User: What is the target?

Advisor: ThiS, a small sulfur-carrier protein of thiamine biosynthesis. The binder is an antibody Fv.

User: Here are the sequences.

Target: MNPPVDTSTHTPAHAPVTVSVNGEPREVAPGTALDALVGTLTEAHSGVAAALNETVVPRAQWPLTPLAEGDRVEVLTAVQGG

Starting design: VH: QVQLQESGPGLVKPSETLSLTCTVSGGSISGRNYRWGWIRQPPGKGLEWIGSINYSGSTNYNPSLKSRVTISVDTSKNQFSLKMNSMTAADTAVYYCARISRVIVGGDGGSLVRILDYWGQGTLVTVSS VL: QSALTQPPSVSGAPGQRVAISCTGSSANIGARNNVHWYQQLPRTAPKLLIYGNNYRASGVPDRFSGSQSGTSASLVITGLQPEDEADYFCQSYDSSSGRLVFGTGTKVTVL

Modelled complex:
């Protein structure tokens, strides 16, 4: 049996995901990746670093890093990239 | 150079409220990479973290002290403050303010760490009648 | 109370090696949270010495080194000098509670 056709308009199929961003709770849509979240916090395209659950995520991996319920995201203005 | 300086009374009567202020100079309290913390040290004893605040007012407290501690920030004065209610002799300590920095170590795939890189000189608070 | 455990004191003669242990739990050091070390000279505020397990803060001599394994960390001082006489505190982060945690402190005595 196939599930019934969804007749609701624009209602997401999944509940929002809650993450923390710099210690503050934030809801994101399911499937949101780290690059999209960082983009909402800053328009800078350089000098910004991100960590997920205390591990630095290289910038090339941000679009490949989906966020899950309870994830802790830290976004920093990098004074020294390291 | 970032410098932090505690100010407030050095003597508090039992059951009264401690009020301390930390003035930050040589840098801005509004940096998004920082939290601003209070730490105390009873004479001859170790360090106890009290809590921290960021520029937007988000606080984090030691659960054992949370019921009687309030930390606040005034970005226009570049200051943050500690209030601690119901003081007893056990609260006699040197009180430090400090900057808590989020720093990346180890480059790509490395770690985010939280360190106290600047400390005030400390102020002794004695609880005595 | 989730303090990191350190020996209360260690001692050595000038030129000797001393090591200070810092033992935590699966919620802090064992959760891959790095360990940092502070030196507190008599009657002064603590000062950052080592961060990220093994990086020296600016101006810290090479004779100070740190390491981490499992739920524990170690600060090693080689070539002990009289000016190294101080209290040393480790510090980490507890991911489960979002708290900073300090070690119980170790007094280093230079004989």
């Amino acid at each position: 049996m196939n599930p019934p056709v969804d007749t609701s308009t624009h209602t997401p199929a999944h509940a929002p995901v809650t993450v923390s961003v710099n210690g503050e709770p934030r809801e994101v849509a399911p499937g949101t990746a780290l690059d999209a979240l960082v983009g909402t916090l800053t328009e800078a395209h350089s000098g910004v670093a991100a960590a997920l659950n205390e591990t630095v995520v290289p910038r090339a991996q941000w679009p490949l890093t989906p966020l899950a319920e309870g994830d802790r995201v830290e976004v920093l203005t990098a004074v020294q990239g390291g | 150079q970032v410098q932090l300086q505690e100010s407030g009374p050095g003597l508090v009567k039992p059951s009264e409220t401690l009020s301390l202020t930390c003035t930050v100079s040589g840098g801005s309290i509004s940096g998004r990479n920082y939290r601003w913390g209070w730490i105390r040290q009873p004479p001859g004893k170790g360090l106890e973290w009290i809590g921290s605040i960021n520029y937007s007012g988000s606080t984090n407290y030691n659960p054992s002290l949370k019921s009687r501690v309030t930390i606040s920030v005034d970005t226009s004065k570049n200051q943050f403050s500690l209030k601690m209610n119901s003081m007893t002799a056990a609260d006699t300590a040197v009180y430090y303010c400090a900057r808590i920095s989020r720093v990346i170590v180890g480059g790509d795939g490395g770690s985010l760490v939280r360190i106290l890189d600047y400390w005030g000189q400390g102020t002794l608070v004695t609880v005595s009648s | 109370q989730s303090a990191l455990t350190q020996p209360p004191s260690v001692s050595g003669a000038p030129g000797q090696r001393v090591a200070i242990s810092c033992t935590g739990s699966s919620a802090n050091i064992g959760a891959r949270n790095n360990v940092h070390w502070y030196q507190q000279l008599p009657r002064t505020a603590p000062k950052l010495l080592i961060y990220g397990n093994n990086y020296r803060a600016s101006g810290v001599p090479d004779r100070f080194s740190g390491s981490q394994s499992g739920t524990s960390a170690s600060l090693v001082i080689t070539g002990l000098q009289p000016e190294d006489e101080a209290d040393y505190f480790c510090q980490s982060y507890d991911s489960s509670s979002g708290r900073l945690v300090f070690g119980t402190g170790t007094k280093v005595t230079v004989l």

Where is the site?

Advisor: It spans strands and loops, with hydrophobic Ala51, Val56 and Leu76 near acidic Glu54 and Glu74, plus the stretch from Asn22 to Glu24. Binder residues are marked VH or VL and numbered sequentially along each chain; unmarked residues are the target's. All structures and outcomes here are model predictions, not measurements.

User: The first candidate has VH D108F and S111N, in CDR-H3. VH Asp108 packs against Pro58, while VH Ser111 grazes Glu54 and Val56. Could they tighten the hold?

Advisor: No, the predicted hold is looser. The phenylalanine finds no steady partner and the asparagine only brushes the surface, so losing Pro58 may matter.

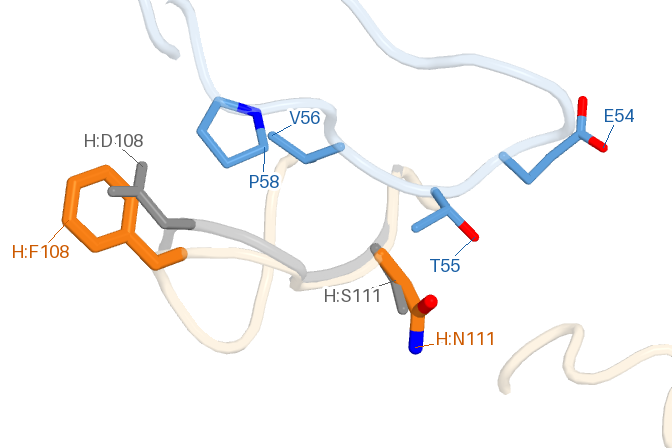
VH D108F and S111N near Glu54, Val56 and Pro58, with old side chains gray, new ones orange and target residues blue. Dashes in these pictures mark polar contacts in a single prediction; the text follows the consensus of the predictions, so the two can differ.

User: Do VH N60K and G109P leave binding unchanged? VH Asn60 has no steady contact, and VH Gly109 skims Thr55, Val56 and Pro58.

Advisor: No, predicted binding goes up, making this the incumbent, the best so far. The lysine packs against Gly23 and hydrogen-bonds to its backbone. The proline rests on Thr55 and may stiffen CDR-H3.

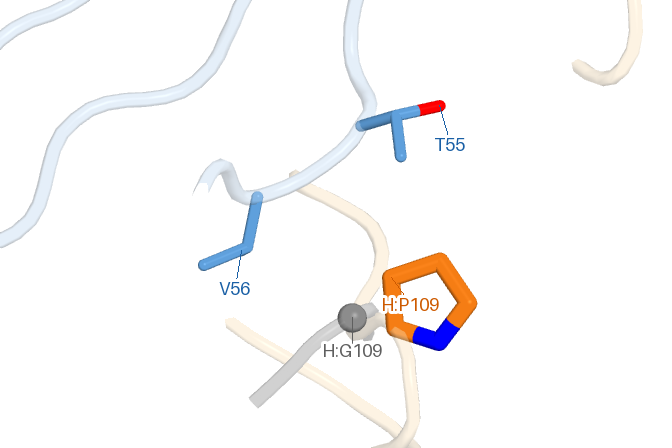
VH G109P beside Thr55 and Val56.

User: Are VH R102L, VH D117H and VL N33H neutral? VH Arg102 salt-bridges Glu74, hydrogen-bonds to Asn22 and the Val75 backbone, and packs against Leu76. VH Asp117 lacks steady contacts; VL Asn33 grazes Glu54.

Advisor: No, they are predicted to be highly detrimental. No reliable pose emerges, so the cause is unclear.

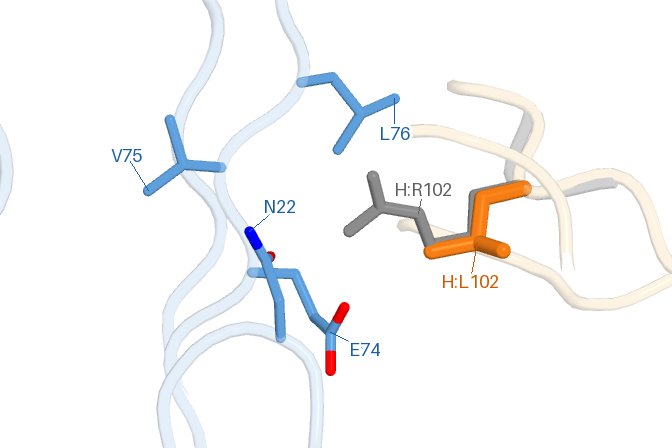
VH R102L overlaid on the incumbent's pose, near Asn22, Glu74 and Leu76.

User: Could VH S58N and R102Y tighten the hold? They replace that same arginine and a CDR-H2 serine hydrogen-bonded to Glu24.

Advisor: No, the predicted hold is far looser, with placement uncertain. Tyrosine may fit the arginine's space poorly.

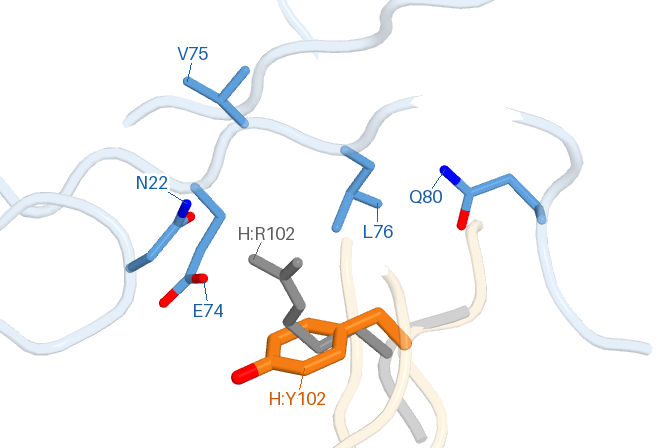
VH R102Y near Asn22, Glu74 and Leu76.

User: Do VH K60M, L112R and R114Y leave binding unchanged? VH Lys60 holds Gly23. VH Leu112 nestles among Ala51, Glu54, Glu74 and Leu76, bonding backbone to backbone with Glu54. VH Arg114 salt-bridges both glutamates.

Advisor: No, predicted binding plunges, without a dependable pose. Putting charge in the leucine's niche while removing the salt bridges plausibly hurts.

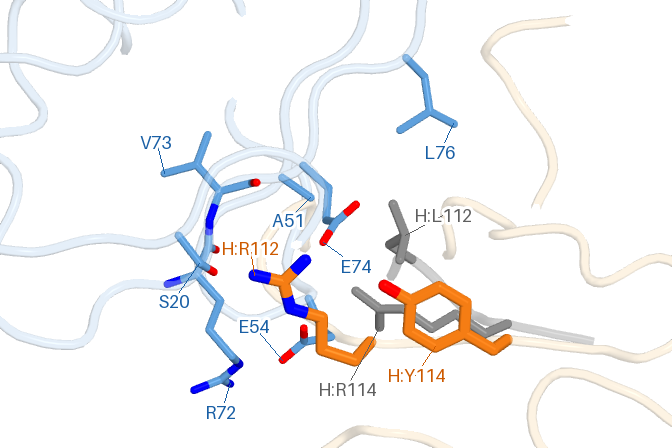
VH L112R and R114Y overlaid on the incumbent's pose, near Ala51, Glu54, Glu74 and Leu76.

User: Are VH G26P, S58D and R102Y neutral? VH Gly26 has no steady contact; the others again replace the partners of Glu24 and Glu74.

Advisor: No, they are predicted to be very harmful, and the pose is unresolved. Aspartate could repel Glu24, and the tyrosine is again suspect.

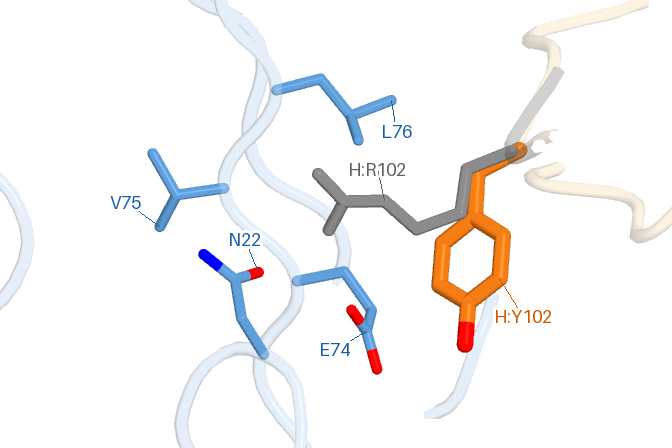
VH R102Y beside Glu74, Val75 and Leu76.

User: Could VH R32L, S101T and R102L tighten the hold? Of the old residues, only VH Arg102 engages steadily, from Asn22 across to Leu76.

Advisor: Yes, the predicted hold is tighter, giving a new incumbent. VH Leu32 covers Val75 and Leu76, VH Leu102 leans on Glu74, and VH Thr101 stays unengaged. VH Ser58 gains a bond to the Gly23 backbone. The arginine is evidently replaceable here, perhaps because CDR-H1 adds hydrophobic packing.

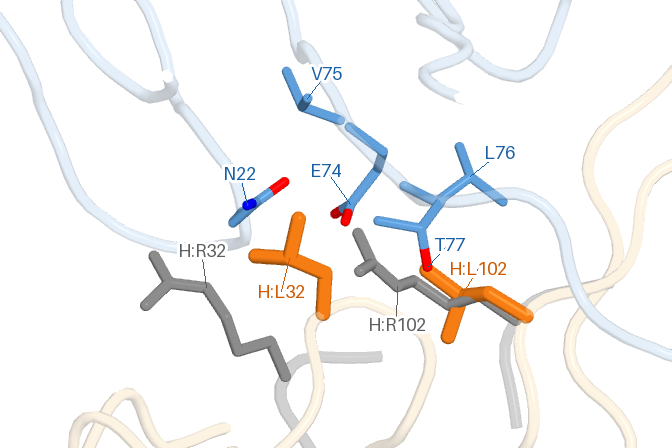
VH R32L and R102L near Glu74, Val75 and Leu76.

User: Do VH S58V and VL Y51R leave binding unchanged? VH Ser58 now bonds to Gly23 and packs against Glu24; framework VL Tyr51 has no steady contact.

Advisor: Yes, predicted binding is about the same, so the incumbent stays. Valine packs against Gly23 and Glu24, VL Arg51 finds no partner, and VH Arg35 gains a salt bridge to Glu74. These gains may offset the lost hydrogen bond.

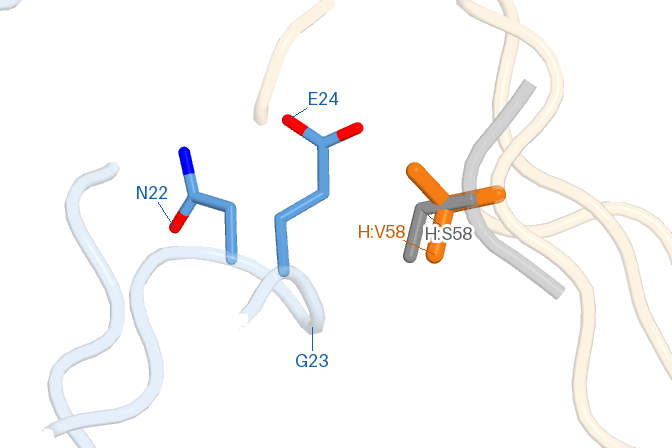
VH S58V beside Gly23 and Glu24.

User: Are VH L112F, VL Y51D and VL S95N neutral? VH Leu112 fills the niche by Ala51, VL Tyr51 is unengaged, and VL Ser95 skims Glu54 and Arg72.

Advisor: No, the prediction is much worse, with no trustworthy pose. The niche may be too small for a ring.

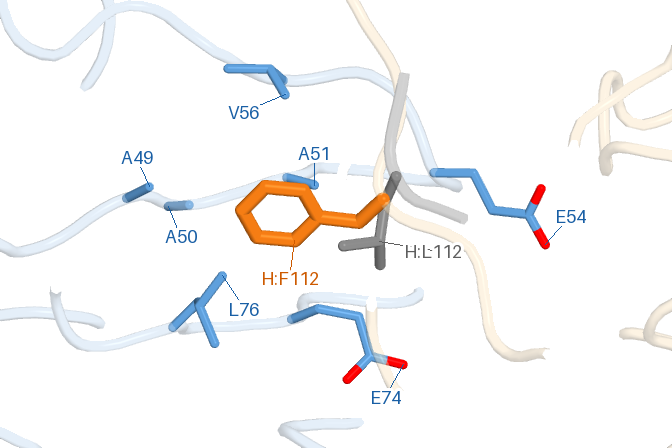
VH L112F among Ala51, Glu54, Glu74 and Leu76.

User: Could VH N33G, P109Y and G110W tighten the hold? VH Asn33 packs against Leu76 and bonds to the Thr77 backbone. VH Pro109 rests on Thr55, and VH Gly110 pairs backbones with Val56.

Advisor: No, the predicted hold is much looser and the placement doubtful. Glycine drops the asparagine's side-chain contacts, and the aromatics may distort CDR-H3.

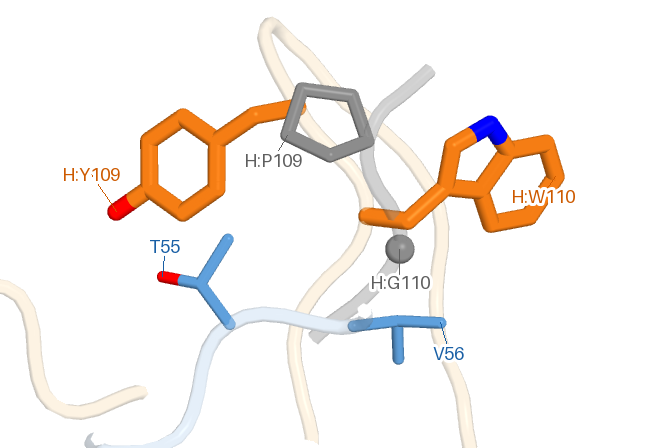
VH P109Y and G110W near Thr55 and Val56.

User: Do VH P109R, VH G110Y and VL Y93S leave binding unchanged? They replace that proline and glycine, plus a tyrosine lying against Glu54.

Advisor: No, predicted binding goes down. VH Tyr110 keeps the backbone bond and packs against Val56, and VL Ser95 gains a bond to Arg72. But VH Arg109 only brushes Thr55 and VL Ser93 loses Glu54, which may outweigh those gains.

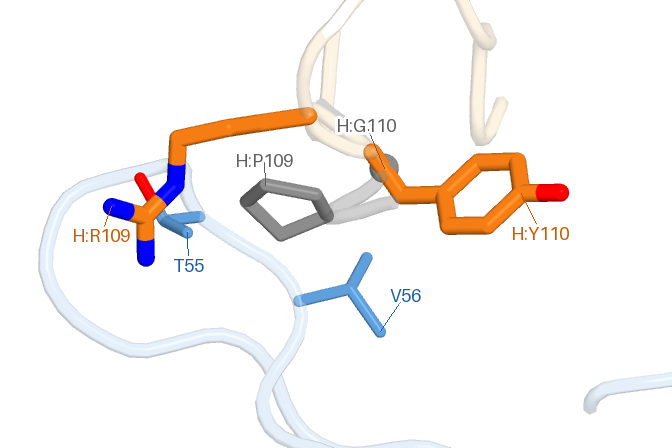
VH P109R and G110Y near Thr55 and Val56.

User: Are VH S58H and VL S95D neutral? The first serine contacts Gly23 and Glu24; the second grazes Glu54 and Arg72.

Advisor: No, they are predicted to be detrimental. Histidine packs but loses the Gly23 bond. Aspartate salt-bridges Arg72 yet sits near Glu54, probably repelling it. New bonds from VH Arg35 to Glu74 and VL Arg32 to Thr55 do not compensate.

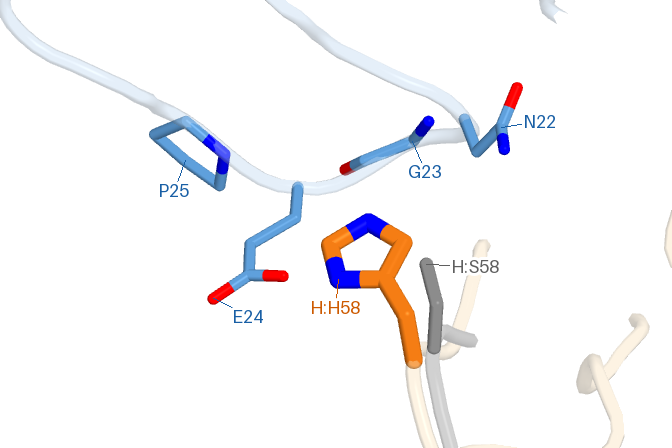
VH S58H beside Gly23 and Glu24.

User: Could VH N33L, L102I and S111A tighten the hold? VH Asn33 holds Leu76 and Thr77, VH Leu102 touches Glu74, and VH Ser111 skims Glu54 and Val56.

Advisor: No, the predicted hold is far looser, and the pose shifts. VH Leu33 meets Gln80, VH Ile102 meets Leu76, and the alanine still skims. VL gains hydrogen bonds, but VH Leu32 leaves Leu76 and VH Ile104 leaves Val56. The asparagine may help keep the binder aligned.

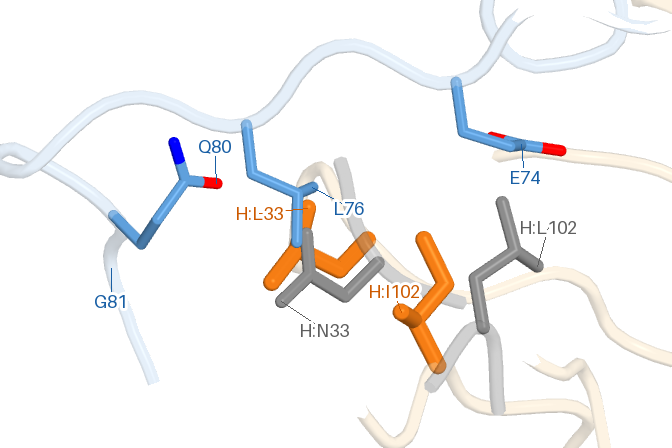
VH N33L and L102I near Glu74, Leu76 and Gln80, with the old binder overlaid on the new pose.

User: Do VH N33S, VH N54M and VL Y93K leave binding unchanged? The old residues respectively hold Leu76 and Thr77, bond to the Asn22 backbone, and pack against Glu54.

Advisor: No, predicted binding falls. Serine keeps the Thr77 bond, methionine packs against Asn22, and lysine salt-bridges Glu54. However, VH positions 33 and 104 lose Leu76, and VH Leu102 loses Glu74. The new polar contacts apparently cannot replace that packing.

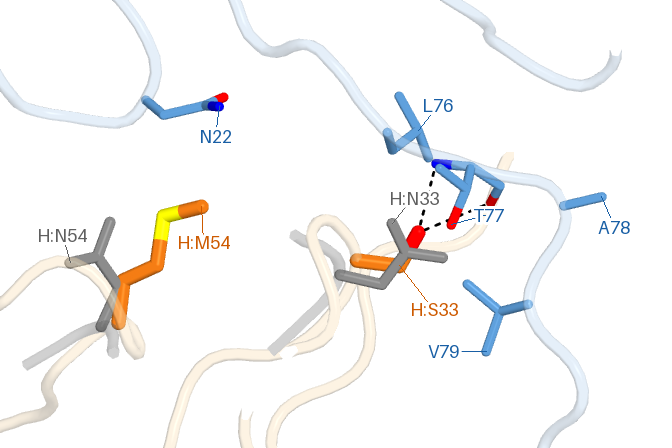
VH N33S and N54M near Asn22, Leu76 and Thr77.

User: Are VH Y55H and VL N54S neutral? Neither old residue steadily touches the target.

Advisor: Yes, about neutral in the prediction, probably because neither replacement engages it either. The incumbent stays.

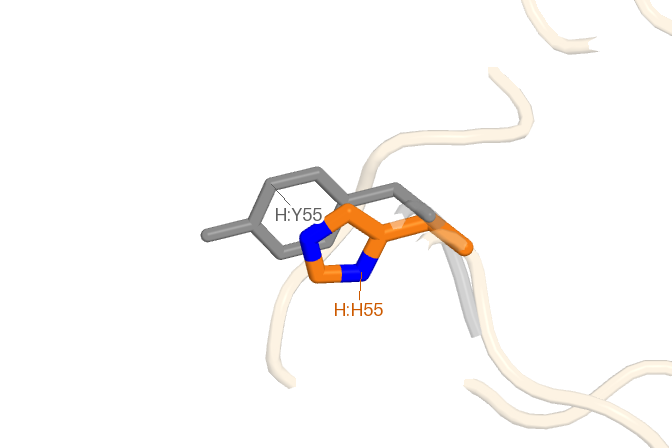
VH Y55H, with no target residue close enough to draw.

User: Could VH L32S, VH S111T and VL R99Q tighten the hold? VH Leu32 covers Val75 and Leu76, VH Ser111 grazes Glu54 and Val56, and VL Arg99 is unengaged.

Advisor: No, the predicted hold loosens. VH Ser32 merely brushes Thr77 while contacts at the other positions are unchanged, pointing to lost hydrophobic cover.

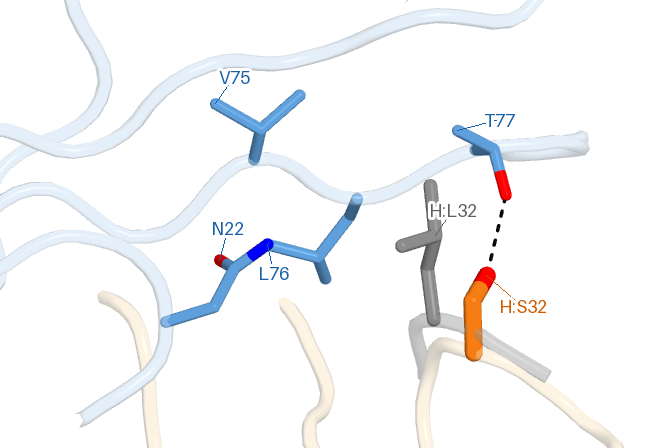
VH L32S near Val75, Leu76 and Thr77.

User: Do VH L32Y, G110H and L112I leave binding unchanged? They replace the leucine over Val75, the glycine paired with Val56 and the leucine by Ala51.

Advisor: No, predicted binding drops sharply, with no convincing pose. Rings and altered branching may disrupt the fit, though the culprit is unknown.

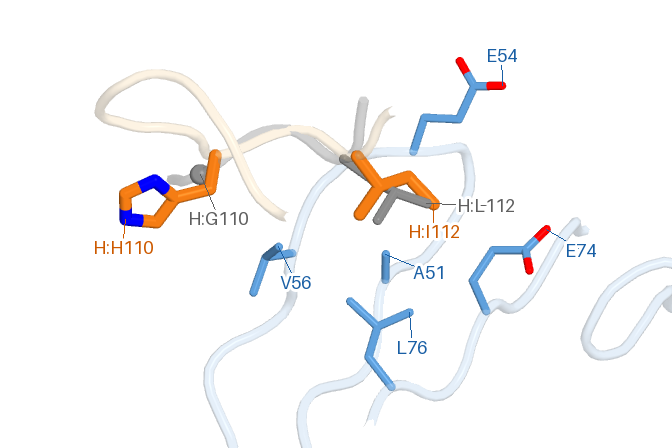
VH G110H and L112I near Ala51, Glu54, Val56 and Leu76.

User: Are VH V103I, VH S111T and VL N33H neutral? VH Val103 has no steady contact, VH Ser111 skims Glu54 and Val56, and VL Asn33 grazes Glu54.

Advisor: No, they are predicted to be beneficial, and this becomes the incumbent. Histidine packs against Glu54 as VL Tyr93 lets go, isoleucine brushes Gly82, and threonine still skims. These small shifts do not clearly explain the gain.

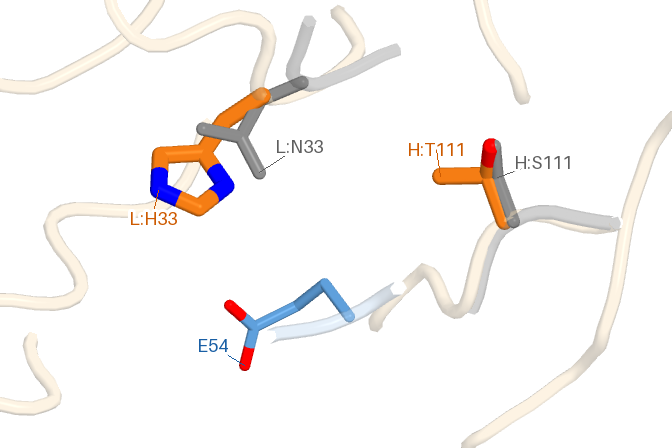
VH S111T and VL N33H near Glu54.

User: Which design is best overall?

Advisor: That one, with a confidently modelled interface and far better predicted binding than the start. It carries VH R32L, N60K, S101T, R102L, V103I, G109P and S111T, plus VL N33H.

Final design: VH: QVQLQESGPGLVKPSETLSLTCTVSGGSISGLNYRWGWIRQPPGKGLEWIGSINYSGSTKYNPSLKSRVTISVDTSKNQFSLKMNSMTAADTAVYYCARITLIIVGGDPGTLVRILDYWGQGTLVTVSS VL: QSALTQPPSVSGAPGQRVAISCTGSSANIGARHNVHWYQQLPRTAPKLLIYGNNYRASGVPDRFSGSQSGTSASLVITGLQPEDEADYFCQSYDSSSGRLVFGTGTKVTVL

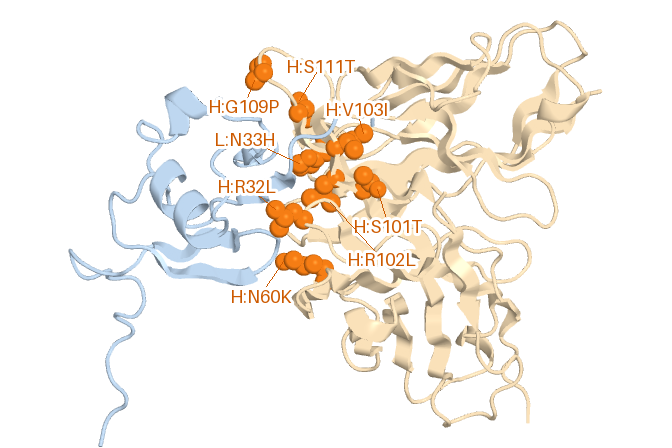
The final complex, target pale blue and binder pale orange, with side chains that differ from the start as orange spheres.

User: What does this target want from a binder?

Advisor: The predictions favor aliphatic cover around Leu76 from VH Leu32, Leu102, Ile104 and Leu112, with VH Asn33 bonded to Thr77. In CDR-H3, they favor VH Pro109 against Thr55, backbone pairing through VH Gly110 and Leu112, and positive VH Arg114 bridging Glu54 and Glu74. At the edges, VH Asn54, Ser58 and Lys60 meet Asn22 through Glu24, and VL His33 packs against Glu54.

They disfavor replacing VH Asn33 or Leu112, rings at VH 102 or 110, serine at VH 32, and acidic side chains near Glu24 or Glu54. Because mutations come in groups, each of these preferences remains an inference.